Minibinder mutants against Moraxella 5-carboxymethyl-2-hydroxymuconate isomerase

Target, 5-carboxymethyl-2-hydroxymuconate isomerase from Moraxella: MPQVIIELAPSVKASEQAVLTAVNQALDDSGVFRLSDIKSRLYRPEFCLVGDGTMPQGFVYVKVAIMAGRSDEIKANLAECVMTALKNLLSADNPDIQYGVEVVDLAGYLKG

Starting binder: NEEEEEEEEEEEKLLLAKVKVLKEMLRIQSVILQLEQFIKKQKAKGKNKKKIEEAEKEIRRAEKELRKLSKINKKLKKFKYPPDD

Predicted complex (target, then binder):
Amino acid sequence: MPQVIIELAPSVKASEQAVLTAVNQALDDSGVFRLSDIKSRLYRPEFCLVGDGTMPQGFVYVKVAIMAGRSDEIKANLAECVMTALKNLLSADNPDIQYGVEVVDLAGYLKG
Amino acid sequence: NEEEEEEEEEEEKLLLAKVKVLKEMLRIQSVILQLEQFIKKQKAKGKNKKKIEEAEKEIRRAEKELRKLSKINKKLKKFKYPPDD
């Protein structure tokens, strides 16, 4: 398990499949997860606003929800890996976007 | 018990090491991308062959380091995790 949600502002120049692949590849390469357990989806919100609209409006946000039990240090380093993978993919075509990544524990999670 | 705690601590250290190796690999990829952008800009200006050659040399050094880290990363064992599957 991780459940991965990616939100990509409409203005971000990206192949959605490339973003999904880059995030899943980083998570797989970390050794924390089985590849087949990584479940990612990407949304482009129909309406977004950064601040009051007068600053750059592009952003990407990734939430990686994992089974509890990993240290805060592992989660922080994992978030950095995802962040850097996103920047490596996106920064050339999107010099002015903001990145947010968090790694959180799943709460009350049941898999069927 | 003390033996189980020692095993869990060692597994956590090895997993952290693997994640940190990945983090460094991704940082080196970032450096390579920046150097590639620099080279593209210099070629578009018809400029400075010496600076282009120096950047290309840096890319080759970075790629060699990346290959070393990739081997280390593959050698580091995955830990057992609480099953989610």

All structures and binding outcomes here were computed rather than measured.

The first mutant combined Gln29Arg in the binder's first helix with Tyr81Glu and Pro82Phe in its tail loop. Gln29 had grazed target Asn88, Tyr81 had rested on target Val32, and Pro82 had skimmed target Arg70. Weaker binding was computed, so the start remained the working design. Arg29 added nothing, while Glu81 met target Met1, Phe33 and Met67, and Phe82 also reached Met67. A charged group probably suited these greasy neighbours poorly.

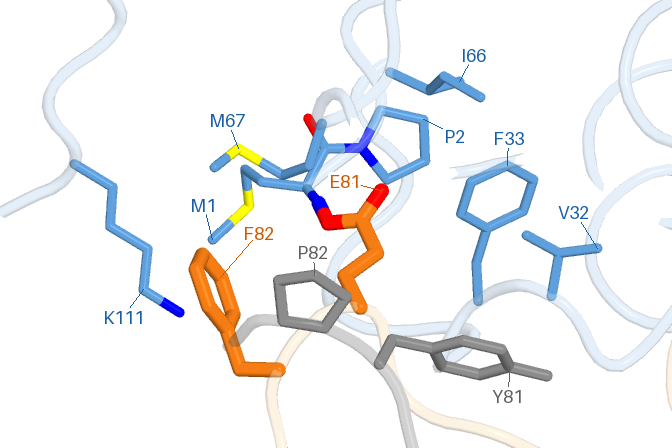
Tyr81Glu and Pro82Phe near target Met1, Val32, Phe33 and Met67, with old side chains gray, new ones orange and target residues blue. Each close-up shows one of several predicted models, with close polar atoms joined by dashes; the text goes by what most predictions agree on, which may be fewer bonds.

Ser30His, Leu33Thr and Lys78Tyr replaced two residues beside target Asn88 and, in the second helix, a lysine lying against target Gly31. With these swaps introduced, predicted affinity fell sharply. His30 hydrogen-bonded to Asn88 and reached target Lys87, but Thr33 hardly met Asn88 and Tyr78 had no lasting contact. The lost packing may have outweighed the new bonds.

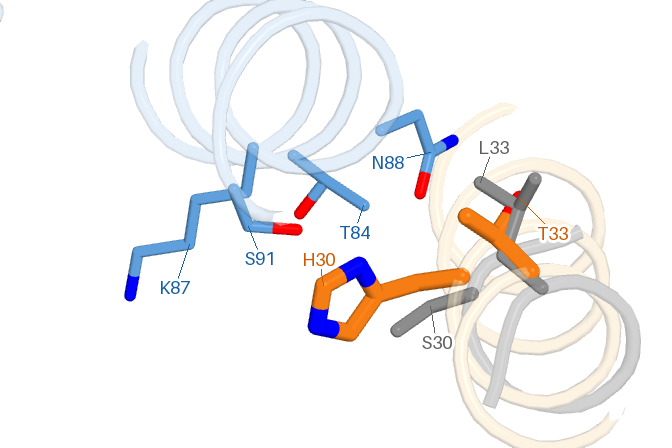
Ser30His and Leu33Thr near target Lys87 and Asn88.

Next came Leu15Arg, Lys23Glu and Arg27Lys. Leu15 had nestled against target Val32, Arg70 and Ile74, Lys23 had bonded to target Asn77 and Glu80, and Arg27 had brushed target Thr84. Their modelled effect was to weaken binding greatly, and the binder could not be placed reliably. Charge repulsion was a plausible cause, since Arg15 would face Arg70 and Glu23 would face Glu80.

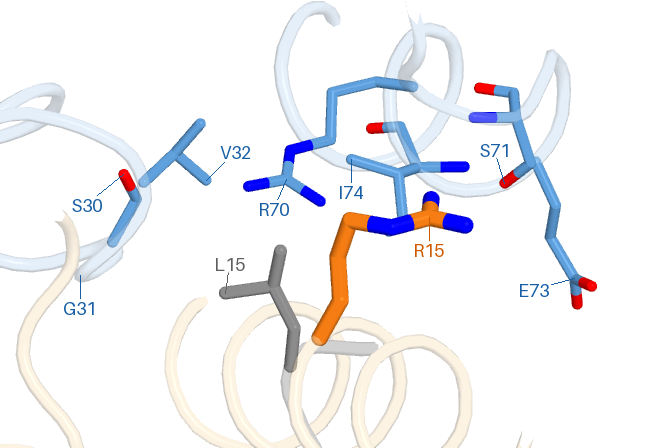
Leu15Arg laid onto the earlier design's pose, near target Val32, Arg70 and Ile74.

Lys18Ile, Leu22Phe and Leu33Ile all lay along the first helix. Lys18 had touched target Ser30 and Gly31, Leu22 target Asp29, Ser30 and Cys81, and Leu33 target Asn88. Together the swaps favored predicted binding, and this mutant became the working design. Phe22 kept the leucine's partners and added target Ala26, Ile18 made only light contact, and Ile33 stayed on Asn88. Binder Lys77 also gained a hydrogen bond to the Asp29 backbone. The broad ring may have covered the surface better, though no swap was tested alone.

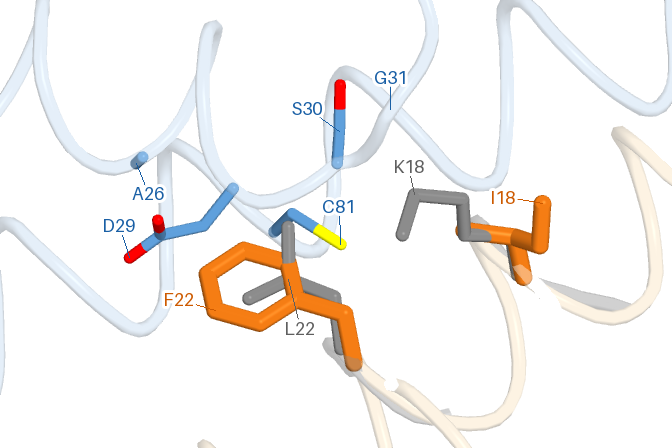
Leu22Phe and Lys18Ile near target Ala26, Asp29, Ser30, Gly31 and Cys81.

Ile18His, Val19Asn and Arg27Leu followed. Ile18 and Arg27 had been peripheral, near target Gly31 and Thr84 respectively, while Val19 had sat against target Ser30 and Asn77. Much weaker binding was computed, with no trustworthy placement of the binder. A polar amide in the middle of the binding face may have been costly to bury, but there were no contacts to confirm this.

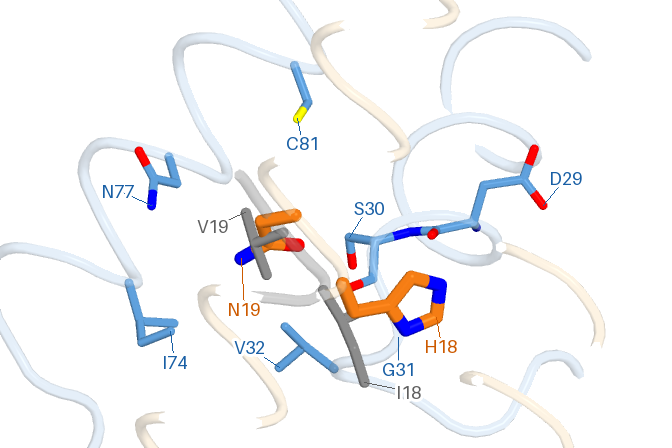
Val19Asn and Ile18His near target Ser30, Gly31 and Asn77.

Another mutant carried Leu15Phe, Ile18Pro and Ile33Ala, at positions facing target Val32 and Ile74, target Ser30 and Gly31, and target Asn88, respectively. Predicted affinity dropped steeply, and again no dependable binding mode emerged. Proline lacks the backbone NH that a helix needs, so Pro18 may have distorted the main binding helix.

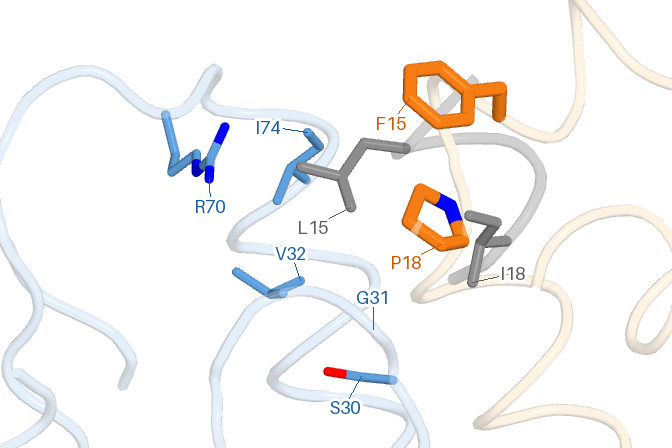
Leu15Phe and Ile18Pro laid onto the earlier design's pose, near target Ser30, Gly31, Val32 and Ile74.

Glu12Gly, Leu15Met and Ile18Asn were tried together. Glu12 had hydrogen-bonded to target Ser71 and leaned on target Ile74, next to Leu15 and the lightly engaged Ile18. The swaps weakened binding in the model. Gly12 lost the bond, Met15 held target Val32 and Ile74 but not Arg70, and Asn18 remained marginal. Glycine probably cost both an anchor and some helix stability.

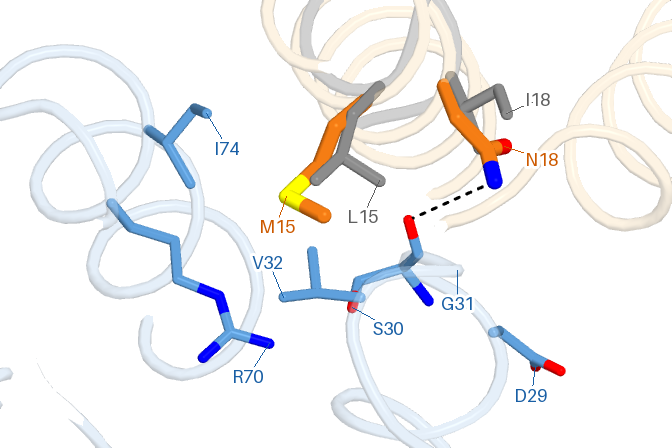
Leu15Met and Ile18Asn near target Ser30, Gly31, Val32, Arg70 and Ile74.

Phe22Tyr, Ile33Leu and Lys77Arg altered the ring over target Ala26 and Cys81, the residue on target Asn88, and the lysine bonded to the backbone of target Asp29. The combination disfavored predicted binding. All three new residues kept the same partners, so the contacts did not explain the result.

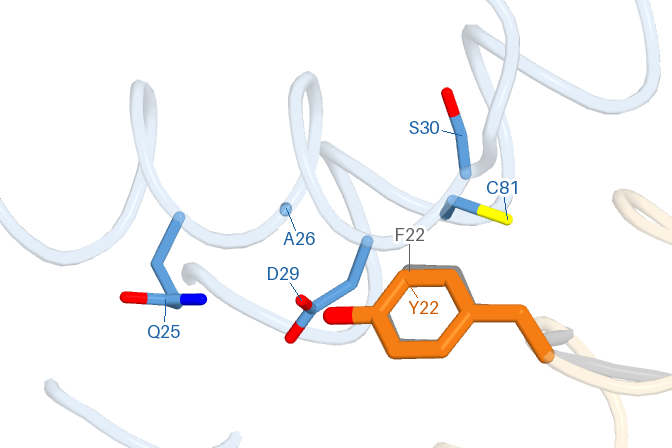
Phe22Tyr near target Ala26, Asp29, Ser30 and Cys81.

Glu12Asp, Phe22Leu and Lys77Arg changed the residues contacting target Ser71, Ala26 and Asp29, respectively. The computed result was weaker binding. Asp12 traded the Ser71 bond for a salt bridge to target Arg70, Arg77 paired with target Asp28 and Asp29, and Leu22 fell short of Ala26. The new salt bridges apparently did not make up for what was lost.

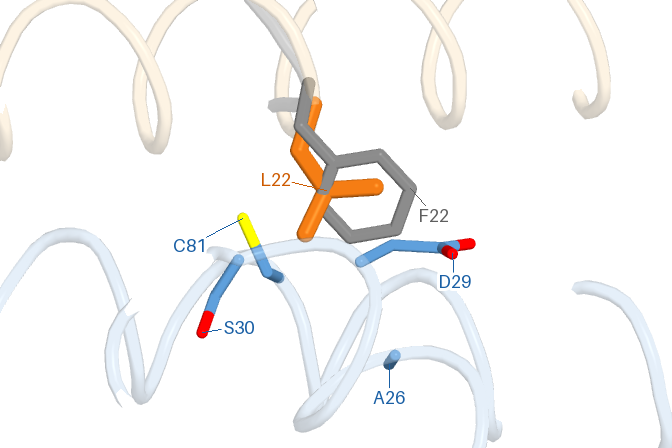
Phe22Leu near target Ala26, Asp29, Ser30 and Cys81.

Val19Ile, Phe22Met and Leu26Glu occupied successive helical turns. Val19 and Phe22 had flanked target Ser30, and Leu26 had covered target Cys81, Thr84 and Ala85. With these in place, modelled affinity fell a long way. Ile19 and Met22 kept their predecessors' partners, but Glu26 lost Ala85. A carboxylate on this largely nonpolar patch was the likeliest problem.

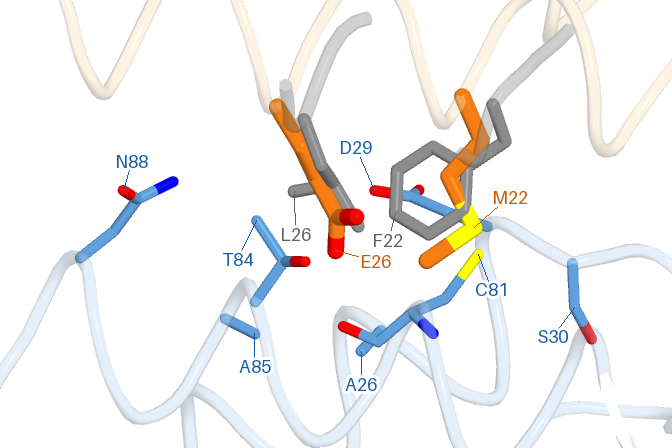
Leu26Glu and Phe22Met near target Ala26, Cys81, Thr84 and Ala85.

Val19Phe, Ser30Thr and Asn73His spanned both binder helices. Val19 had reached target Ser30 and Asn77, while binder Ser30 and Asn73 had only grazed target Asn88 and Asp29. The swaps strengthened predicted binding, and the mutant became the working design. Phe19 extended to target Val32, Ile74, Leu78 and Cys81, Thr30 hydrogen-bonded to Asn88, and His73 bonded to the Asp29 backbone. Binder Glu11 also gained a salt bridge to target Arg70. The ring seemed to fill a hydrophobic pocket beyond valine's reach, although the new bonds may have shared the credit.

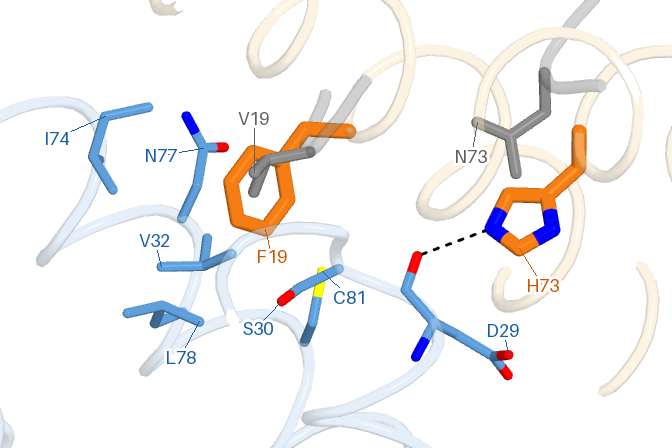
Val19Phe and Asn73His near target Asp29, Val32, Ile74, Leu78 and Cys81.

Glu12Arg, Phe19Met and Leu26Phe then replaced the partner of target Ser71, the pocket ring, and the leucine on target Cys81. They strongly disfavored binding in the prediction. Arg12 exchanged the Ser71 bond for a salt bridge to target Glu73, Met19 missed target Leu78, and Phe26 lost Cys81 and a backbone hydrogen bond to target Asn88. Position 19 was probably underfilled and position 26 crowded.

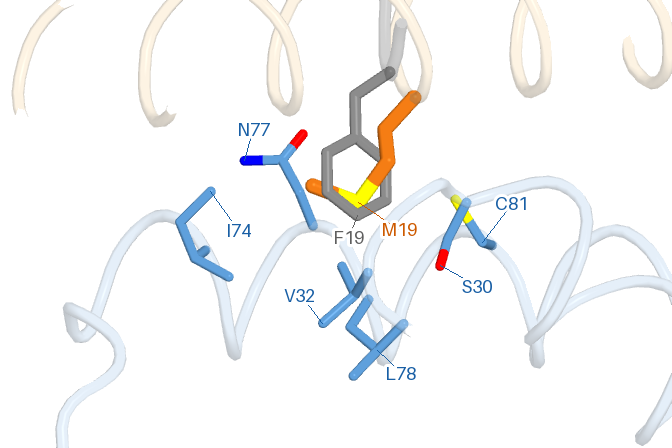
Phe19Met near target Val32, Ile74, Leu78 and Cys81.

Leu15Ile came with Gln29Leu and Val31Gly. Leu15 had touched target Gly31, Val32 and Ile74, Gln29 had skimmed target Asn88, and Val31 had no regular partner. Binding was computed to be weaker. Ile15 retained only Ile74, and the other two gained nothing. Branching near the backbone may have fitted position 15 less well, and Gly31 in the binder may have loosened its helix.

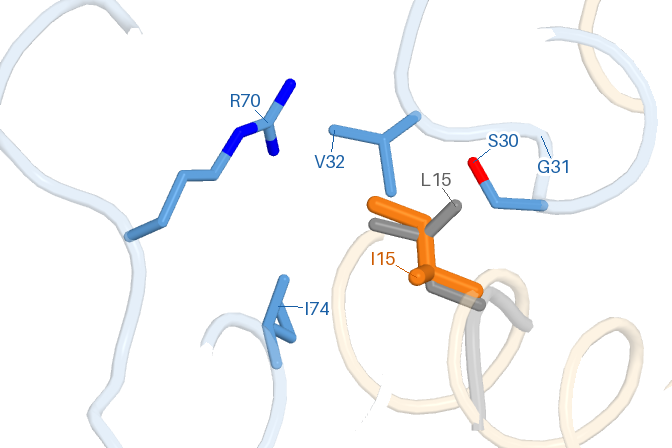
Leu15Ile near target Gly31, Val32 and Ile74.

Leu15Ile was also combined with Glu12Asp and Lys77Arg. Glu12 had still been bonded to target Ser71, and Lys77 now to target Asp28. With this set introduced, predicted affinity declined. Ile15 again lost target Gly31 and Val32, Asp12 missed Ser71, and Arg77 kept the Asp28 salt bridge without the backbone bond. Even conservative swaps seemed to lack the needed reach or geometry.

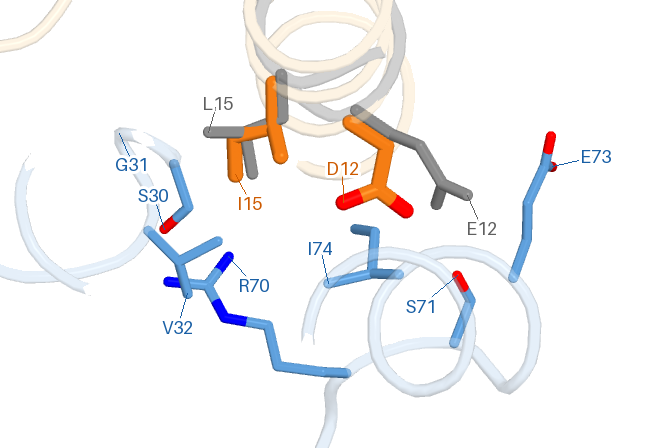
Leu15Ile and Glu12Asp near target Gly31, Val32, Ser71 and Ile74.

Lys23Glu, Thr30Ser and Tyr81Pro involved three hydrogen-bonding residues. Lys23 had engaged target Asn77 and Glu80, Thr30 target Asn88, and Tyr81, in this working design, the target backbone from Gly31 to Phe33. Their predicted effect was to weaken binding. Glu23 faced the like charge of Glu80, binder Ser30 hardly reached Asn88, and Pro81 came away from the target. Any of these losses could have contributed.

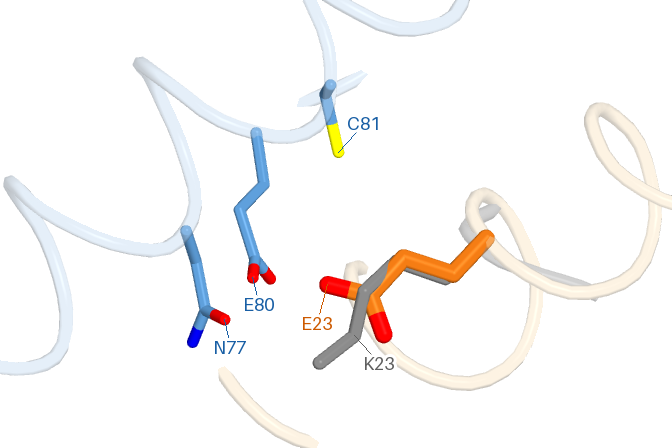
Lys23Glu near target Asn77, Glu80 and Cys81.

Glu11Asp, Phe19His and Leu26Phe changed the partner of target Arg70, the pocket ring, and the leucine over target Cys81, Thr84 and Ala85. These heavily disfavored modelled binding. Asp11 kept its salt bridge, but His19 left the hydrophobic residues to bond with target Asn77 and Glu80, and Phe26 held only Thr84. Polar bonds seemed a poor substitute for filling the pocket.

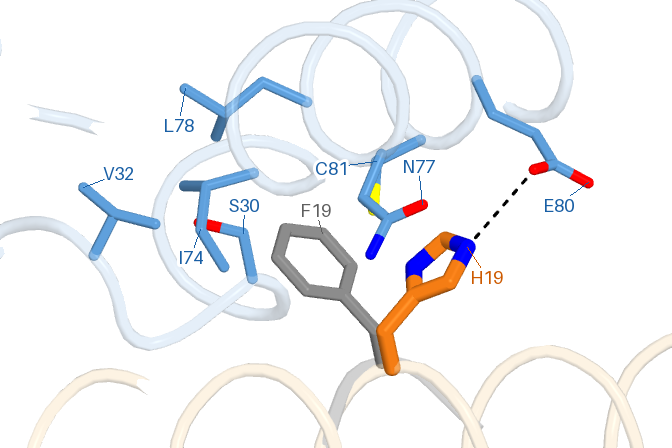
Phe19His near target Val32, Asn77, Leu78 and Glu80.

Glu12Asp, Phe19Trp and Tyr81Val replaced the residues on target Ser71, in the pocket, and along target Gly31 to Arg34. Far weaker binding was computed. Asp12 and Val81 made no lasting contact, while Trp19 bonded to the backbone of target Ser30 but missed target Leu78 and Cys81. The indole may have been too bulky to seat fully.

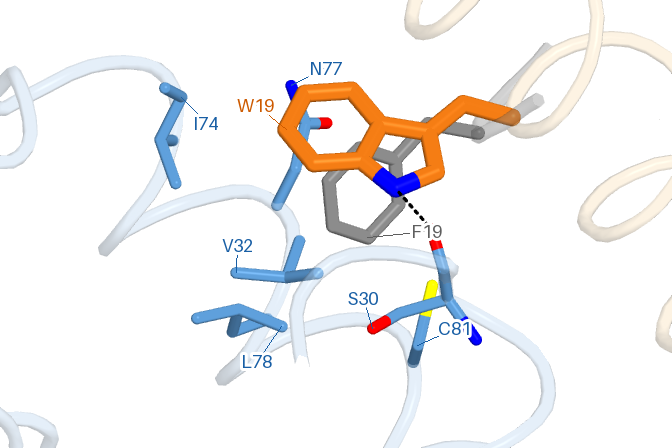
Phe19Trp near target Ser30, Val32, Leu78 and Cys81.

Glu11Tyr, Leu16Tyr and Thr30His altered the salt bridge to target Arg70, the leucine against target Glu73 and Ile74, and the hydrogen bond to target Asn88. With them introduced, predicted affinity fell sharply. Tyr11 and His30 made only glancing contact. Tyr16 kept the leucine's partners, but binder Glu12 lost target Ser71 and Ile74. Losing polar anchors at both ends of the binding face probably mattered.

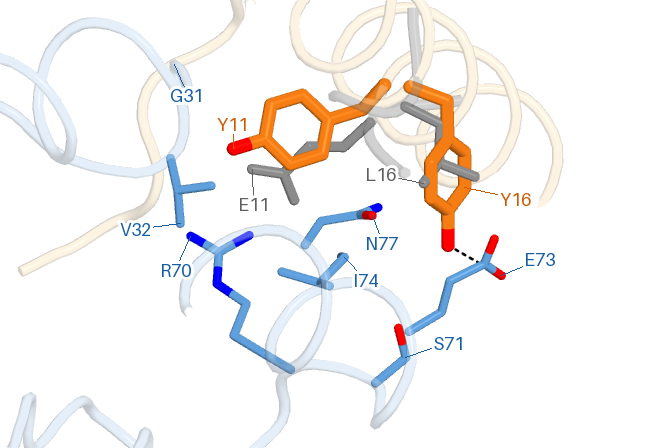
Leu16Tyr and Glu11Tyr near target Arg70, Ser71, Glu73 and Ile74.

The best design overall carried Lys18Ile, Val19Phe, Leu22Phe, Ser30Thr, Leu33Ile and Asn73His. It was predicted to bind far better than the start, with a confidently modelled interface.

Final binder: NEEEEEEEEEEEKLLLAIFKVFKEMLRIQTVIIQLEQFIKKQKAKGKNKKKIEEAEKEIRRAEKELRKLSKIHKKLKKFKYPPDD

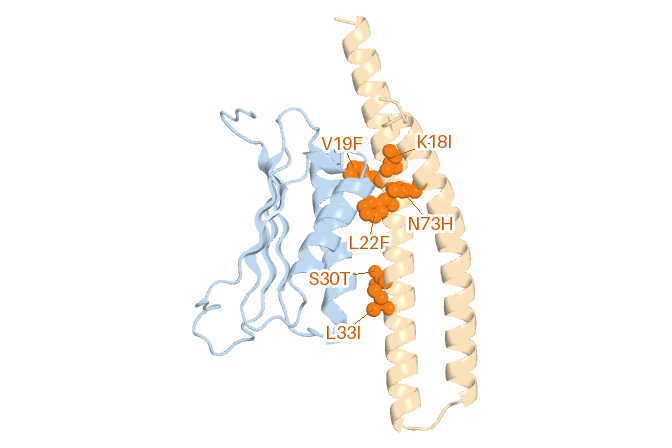
The whole final complex, with the target pale blue, the binder pale orange and side chains that differ from the start as orange spheres.

The predictions favored a hydrophobic stripe along the binder's first helix. It ran from Leu15 and Leu16 at target Ile74, through Phe19 in the pocket of target Val32, Ile74, Leu78 and Cys81, to Phe22 over target Ala26 and Leu26 on target Cys81, Thr84 and Ala85. Around it they favored polar anchors: Glu11 to target Arg70, Glu12 to target Ser71, Lys23 to target Asn77 and Glu80, and Thr30 to target Asn88, with Ile33 alongside. His73 and Lys77 held target Asp29 and Asp28, and Tyr81 lay along target Gly31 to Arg34.

Because swaps came in groups, each preference is an inference. The predictions argued against polar or charged residues at binder positions 15, 19 and 26, tryptophan or methionine at 19, phenylalanine at 26, an acid at 23, shortening Glu12, replacing Tyr81, and putting proline or glycine in the binding helix.